The target is a putative pterin-4-alpha-carbinolamine dehydratase from Gammaproteobacteria. Its binding site is a helical face beside a strand, with short flanking loops. The binder is an 82-residue miniprotein. All structures and binding outcomes here are computed predictions, and none comes from an assay.

Target sequence: MNTLINKQCRHYSEDESALNLSEIEQLREFTPEWQYNATENELVRVFHFSDFHQTIDFVNRLAEVVHVQDHHPQLHLSYNRCKVSFNTHTVRGITENDFICAARIDLLAA

Starting binder: MEEKEKEYYVLAIEEEEEDDGTYVVKLRIYRENEGGVEPLFEMTLYFDFPELPEEEINDLYKLGEKIAKRYNPSFLEKYIFR

Computed backbone of the complex, before any changes:
Amino acid sequence: MNTLINKQCRHYSEDESALNLSEIEQLREFTPEWQYNATENELVRVFHFSDFHQTIDFVNRLAEVVHVQDHHPQLHLSYNRCKVSFNTHTVRGITENDFICAARIDLLAA
Amino acid sequence: MEEKEKEYYVLAIEEEEEDDGTYVVKLRIYRENEGGVEPLFEMTLYFDFPELPEEEINDLYKLGEKIAKRYNPSFLEKYIFR
Repeated sequence: MNTLINKQCRHYSEDESALNLSEIEQLREFTPEWQYNATENELVRVFHFSDFHQTIDFVNRLAEVVHVQDHHPQLHLSYNRCKVSFNTHTVRGITENDFICAARIDLLAA
Repeated sequence: MEEKEKEYYVLAIEEEEEDDGTYVVKLRIYRENEGGVEPLFEMTLYFDFPELPEEEINDLYKLGEKIAKRYNPSFLEKYIFR
């Protein structure tokens, strides 16, 4: 099925390369609701909820995923939504880590 | 006194008001020791009303505590700003 959820994030060194656009688009097939923002070089999804309690509950569960993977997004929250933005700062771009975390986080919303 | 390489895990909830009256809350988790401060987690909340109700503040407290305990189950310190 989705093989990304079976992978683990890894550390990148500065001399490694970020994914190119073709690789990004290929991996986005596993996380189709995440958008690639080329200007900010980020993988982004906005999640919507019915109230603040549900929004915070989602963030709590997300925090566990990113803690275990040791790969952290930027979060912007409103009362009933959460914007999650990933990139891999070390290589100044998108890596497989960003997609691994995106795929795992998608499971939280299912 | 245990000075050597003590680490403190700190939960900070900080309220800010933007120029247009937009209410913003920042939740930060960081690790503090003799060598400095390491940010671990940051969340920015934007509100369309001027005050976060007490129940929602409690949800933020619970969230922060659970996250901090993942880094250190003995969580040594937290503090809240309003």

At the start, the binder's third strand lies along the target's strand near L77, while its first helix covers the target's helical face from F52 to H67. Each design swaps binder residues in the baseline, the best design so far, and is compared with it.

## Design 1: R70V

After R70V, the binder is predicted to bind more loosely. In the binder's helix, R70 hydrogen bonds to target N60, rests against A63 and forms a salt bridge with E64. Valine is short and uncharged, so it probably cannot replace those polar links, although the variant has no reliable pose to inspect. The baseline stays.

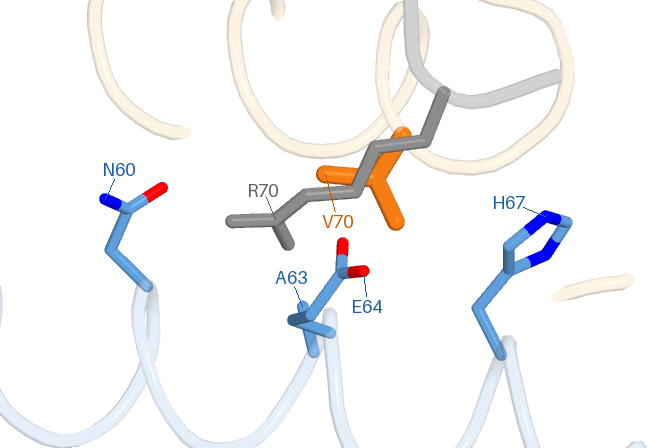
R70V near target N60, A63, E64 and H67, with the old side chain gray, the new one orange and target residues blue. Throughout, dashed lines are the polar contacts of just the one model drawn; some don't hold up in repeat predictions, and the text doesn't count them.

## Design 2: F41Y and K66R

Relative to the baseline, F41Y with K66R makes the predicted interaction weaker. The binder's strand residue F41 touches target A63, and its helix residue K66 touches N60. Both replacements are conservative, but the new pose is uncertain and neither can be singled out. Both are dropped.

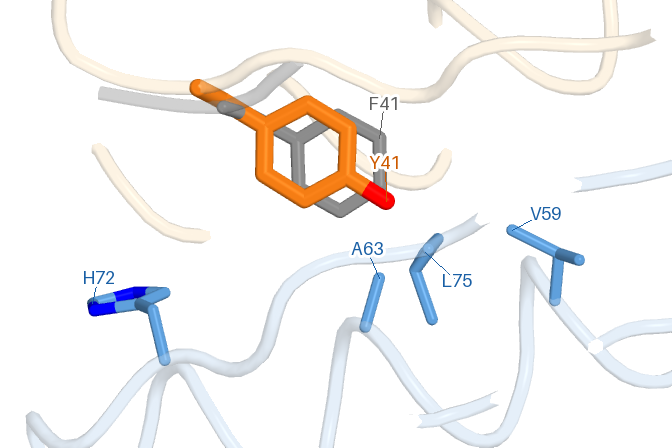
F41Y, laid onto the earlier pose, near target V59, A63, H72 and L75.

## Design 3: Y71F

The Y71F form of the binder is predicted to grip the target less tightly. Binder Y71 lies against target H67. Phenylalanine keeps the ring and loses only the hydroxyl, which suggests that this polar group matters, though no dependable pose shows how. Tyrosine stays.

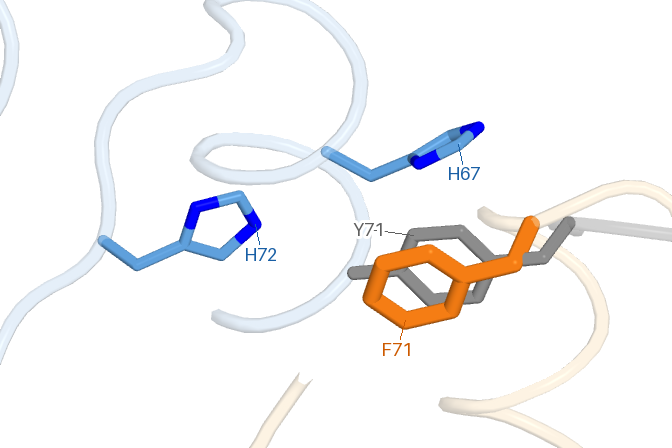
Y71F, laid onto the earlier pose, beside target H67 and H72.

## Design 4: F47W and Y71Q

F47W with Y71Q renders the binder far less potent at binding, as modelled. The original rings meet target F52 and H67, respectively. Tryptophan may be too bulky, and glutamine offers no aromatic face, but the variant cannot be placed with confidence and the two effects cannot be separated. Neither is kept.

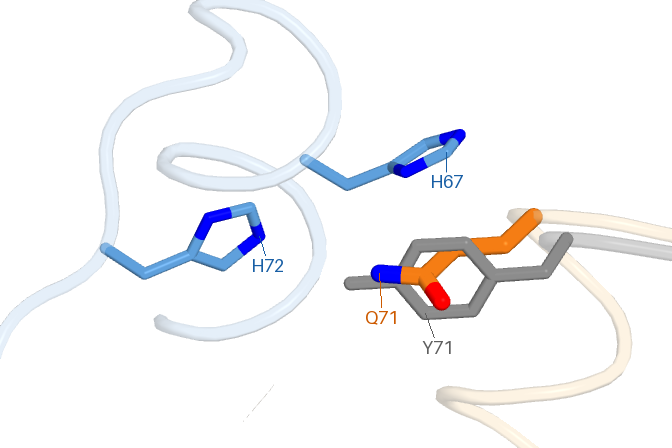
Y71Q beside target H67 and H72.

## Design 5: L52F and D59E

In this binder, L52F with D59E greatly boosts predicted binding. Loop position 52 has no lasting target contact before or after. In the helix, D59 hydrogen bonds to target H53 and touches I56; the longer E59 keeps the hydrogen bond and lies against target F52 and H53 instead.

Binder L40 and T44 also gain hydrogen bonds to target H72 and L75, the latter joining backbone to backbone. Better strand pairing may explain the gain, though neither swap is tested alone. This becomes the baseline.

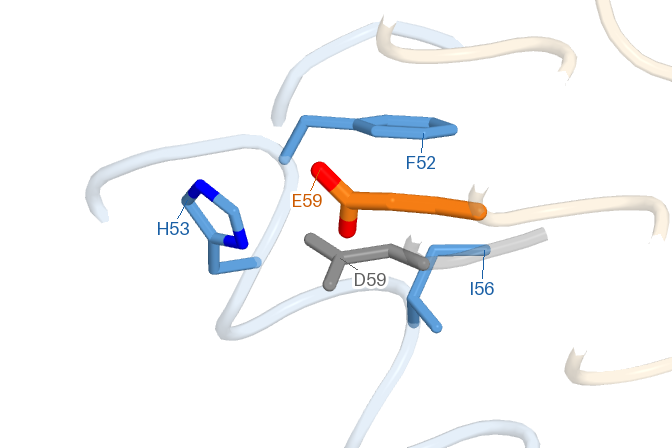
D59E near target F52, H53 and I56.

## Design 6: F41Y, M43I, L45A and L63F

If F41Y, M43I, L45A and L63F are applied, binding is expected to go up. On the binder's strand, Y41 keeps target A63 and trades L75 for V66 and H72. I43 retains target L75 and L77 but leaves V59, while A45 gives up target F52 and S78 and only grazes L77. From the helix, F63 covers target V59, N60 and A63, shifting away from I56.

Binder E42 gains a backbone hydrogen bond to target L75 and binder F47 settles against target F52, although binder R70 loses its bonds to N60. Smaller strand residues may make room for a larger helix residue, but the credit belongs to the whole set. All four carry forward.

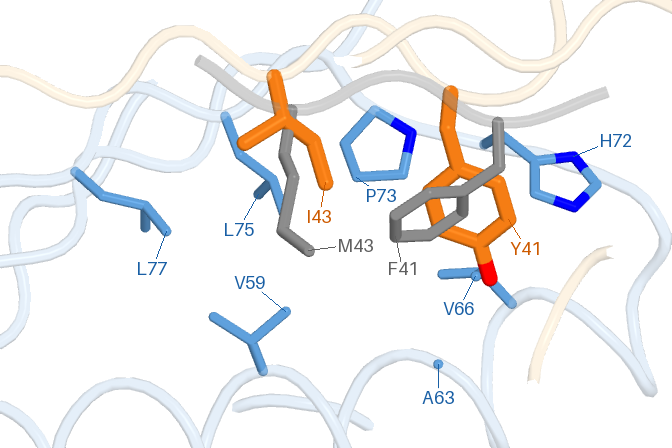
F41Y and M43I among target V59, A63, V66, H72, L75 and L77.

## Design 7: I43L and F63I

After I43L and F63I, the binder is expected to bind about as before. L43 touches the same target leucines, L75 and L77. I63 exchanges target V59 and A63 for I56 while keeping N60, and binder R70 recovers its hydrogen bonds to N60. These positions seem to accept more than one sizeable hydrophobic shape. The baseline is unchanged.

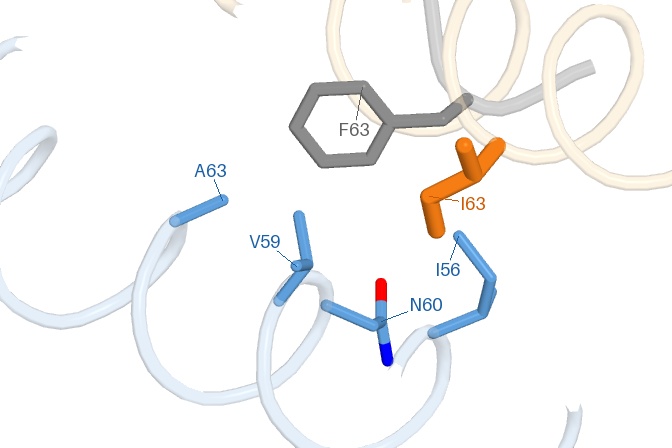
F63I near target I56, V59, N60 and A63.

## Design 8: A45V and F47Y

Relative to the baseline, A45V with F47Y makes the modelled interaction much weaker. V45 reaches target F52 and L77, but Y47 loses the contact that phenylalanine makes with target F52. The added hydroxyl may suit this nonpolar patch poorly, or valine may displace the ring. Either way, added contact at one position does not guarantee a better design, and both swaps are discarded.

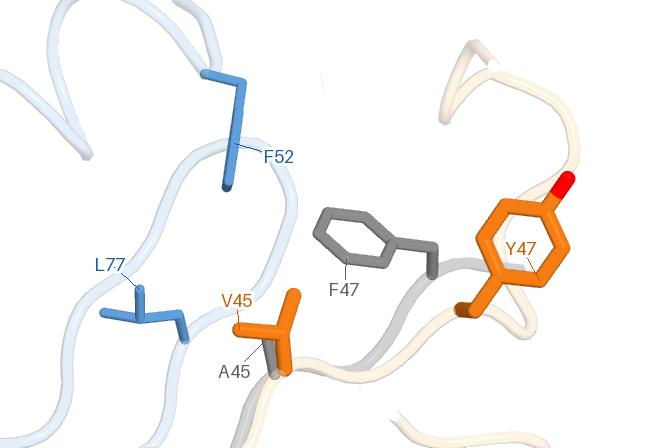
A45V and F47Y beside target F52 and L77.

## Design 9: K66R

The K66R form is predicted to grip the target about as tightly. Lysine and arginine both hydrogen bond to target N60, so either long donor seems adequate in this baseline. K66 stays.

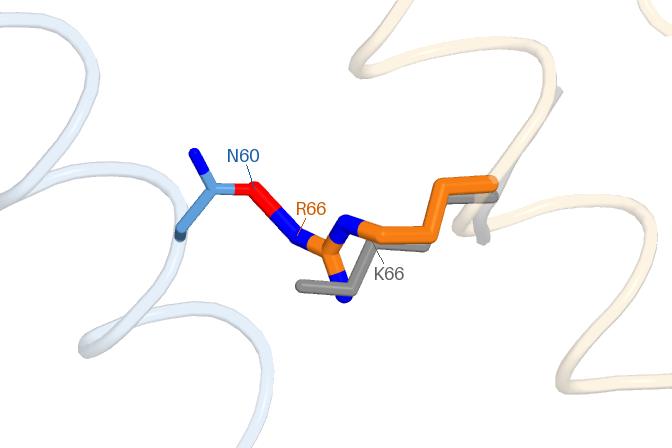
K66R beside target N60.

## Design 10: I43A and F49Y

I43A with F49Y renders the binder less potent at binding in the prediction. A43 still touches target L75 but no longer reaches L77, whereas loop residue Y49 meets target Y79 just as phenylalanine does. Lost hydrophobic bulk at 43 is the likelier cause, though it is not isolated. Neither swap is retained.

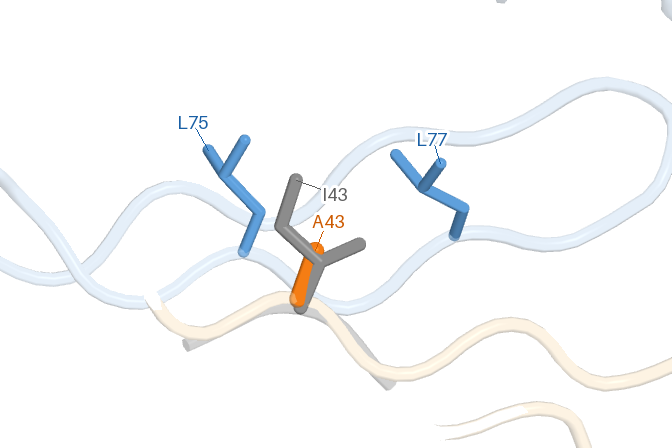
I43A near target L75 and L77.

## Design 11: E42D and I43K

In this binder, E42D with I43K sharply reduces predicted binding. Binder E42 hydrogen bonds to target Q74 and pairs its backbone with L75, while I43 sits against target L75 and L77. Aspartate shortens the reach, and lysine could put a charge between leucines, which is usually costly. With no trustworthy pose, both explanations are tentative. The baseline holds.

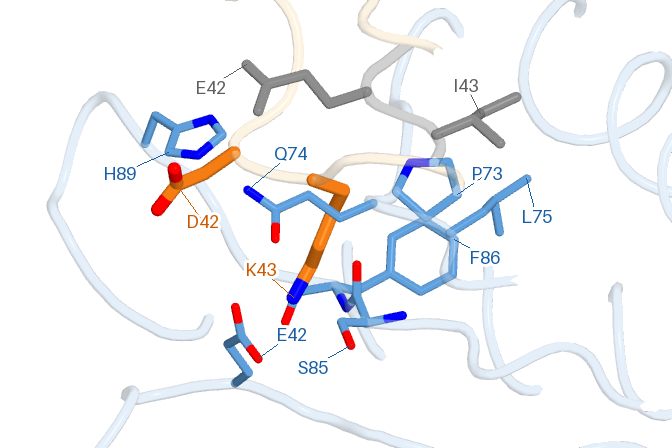
I43K and E42D, laid onto the earlier pose, near target Q74, L75, F86 and H89.

## Design 12: E38Q and E42R

If E38Q and E42R are applied, predicted binding goes up. Position 38 makes no persistent target contact in either form. R42 keeps the backbone pairing with target L75, lies along Q74 instead of hydrogen bonding to it, and reaches H89 with a new hydrogen bond. Arginine's reach may help, as may removing negative charge opposite an acidic target. Both swaps enter the baseline.

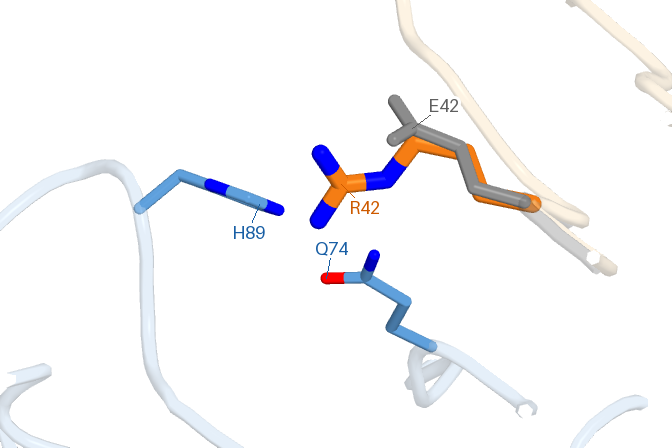
E42R beside target Q74 and H89.

## Design 13: E77K

After E77K, the binder is predicted to bind more tightly. This position, on the binder's fourth strand, stays clear of the target in both forms, and a salt bridge from binder R31 to target D70 disappears. The contacts do not explain the gain; a more favorable overall charge is one possibility. K77 carries forward.

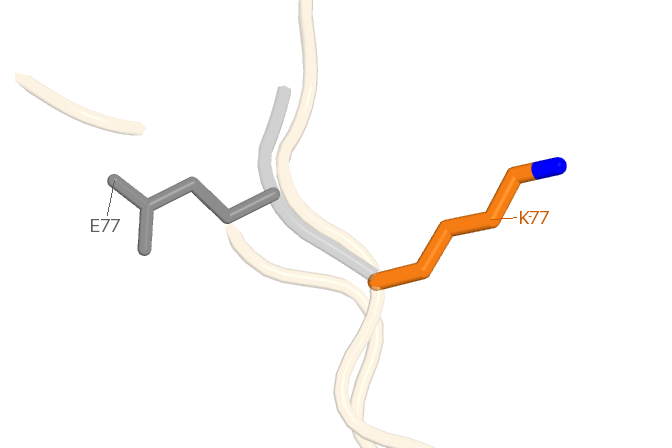
E77K, with the old binder laid onto the new pose and no target residue close enough to draw.

## Design 14: K66R and R70L

Relative to the baseline, K66R with R70L makes the predicted interaction weaker. R66 preserves the hydrogen bond to target N60. L70, however, loses arginine's salt bridge to target E64 and its hydrogen bond and side-chain contact with H67. Since K66R alone changed little earlier, R70L is the probable cause. Both are dropped.

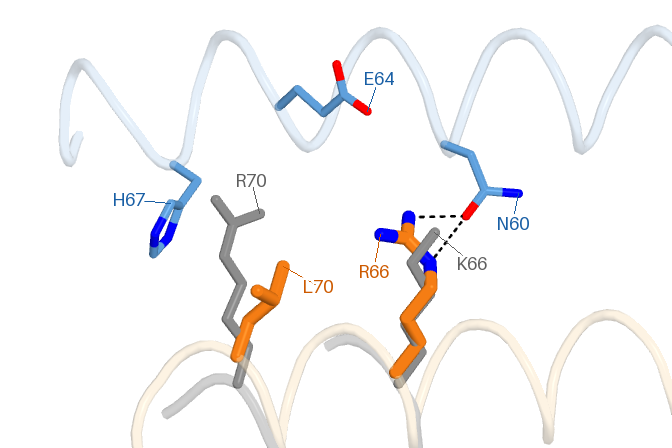
R70L and K66R near target N60, E64 and H67.

## Design 15: L40N

The L40N form is predicted to grip the target far less tightly. On the binder's strand, L40 only brushes target H72 and P73, and N40 makes fuller contact with H72. These contacts do not account for so large a loss. Asparagine is a poorer strand former and might unsettle the binder's edge. Leucine stays.

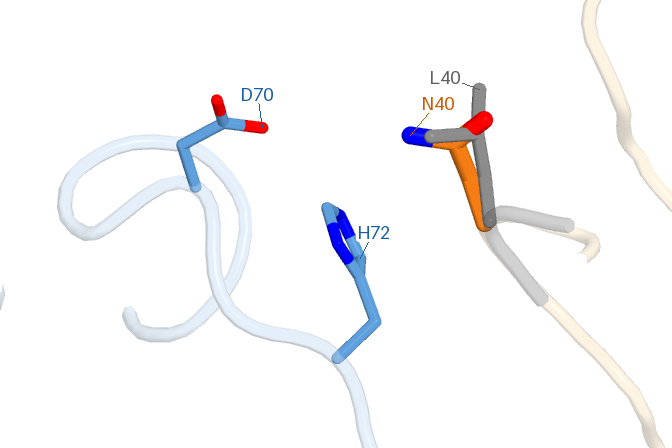
L40N near target D70 and H72.

## Design 16: Y41F, Y46F, F47M and E56D

Together, Y41F, Y46F, F47M and E56D render the binder far less potent at binding, as computed. F41 adds target L62 and L75 to its contacts, F46 keeps those with target H76 and L77, and D56 still touches target F52. M47, however, no longer holds target F52, and binder L60 loses it too. As in design 8, a large drop accompanies a weakened hold on that ring, though no single swap can be blamed. None is kept.

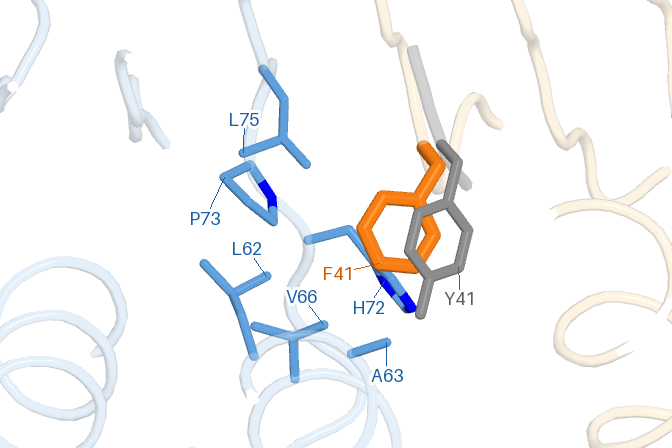
Y41F among target L62, A63, V66, H72 and L75.

## Design 17: T22S

In this binder, T22S does not appreciably alter predicted binding. Neither side chain engages the target from the binder's second strand, and a lost contact between binder Y46 and target H76 has little apparent effect. T22 remains.

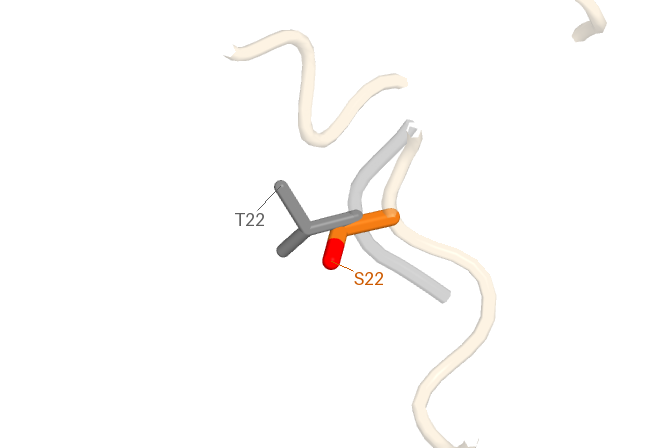
T22S, with no target residue close enough to draw.

## Design 18: Y46F and R70L

If Y46F and R70L are applied, binding is expected to go down. F46 preserves the contact with target H76 and the backbone bond to L77. L70 merely skims target H67, without arginine's hydrogen bond or its salt bridge to E64. This echoes design 14 and again points to position 70. The baseline stands.

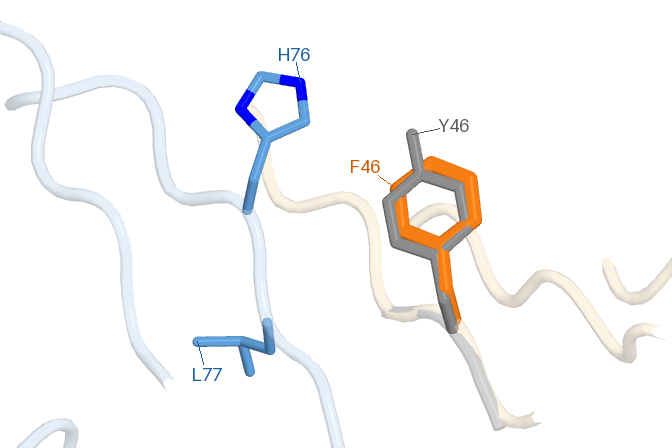
Y46F beside target H76 and L77.

## The overall best design

Design 13 is the best, with a confidently modelled interface and far better predicted binding than the start. It carries E38Q, F41Y, E42R, M43I, L45A, L52F, D59E, L63F and E77K.

Final binder: MEEKEKEYYVLAIEEEEEDDGTYVVKLRIYRENEGGVQPLYRITAYFDFPEFPEEEINELYKFGEKIAKRYNPSFLKKYIFR

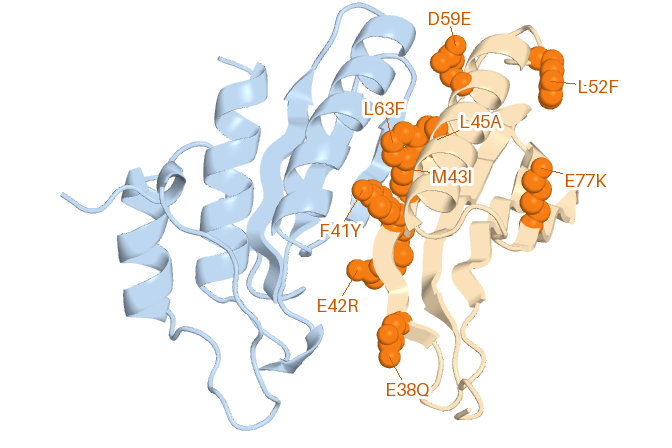
The final complex, with the target pale blue, the binder pale orange and side chains that differ from the start as orange spheres.

## What this target wants

The predictions favor a binder strand that pairs its backbone with target L75 and L77 through positions 42, 44 and 46. Beside it, binder positions 43 and 63 suit sizeable hydrophobic residues, covering those leucines and the target's helix, and an aromatic ring at 41 meets target A63, V66 and H72. Binder F47, supported by E56 and L60, holds target F52, while binder F49 meets Y79.

Around this core, the favored side chains are long and polar: arginine at 42 by target Q74, lysine or arginine at 66 for N60, and arginine at 70 for E64 and H67. Tyrosine at 71 supplies both a ring against target H67 and a hydrogen bond to H72.

The predictions argue against aliphatic residues at 70, removing the hydroxyl at 71, and asparagine at 40. They also disfavor alanine or lysine at 43 and replacing F47, although those swaps appear only in combinations. Above all, they favor keeping the strand pairing, the cover over target F52 and the polar rim intact together.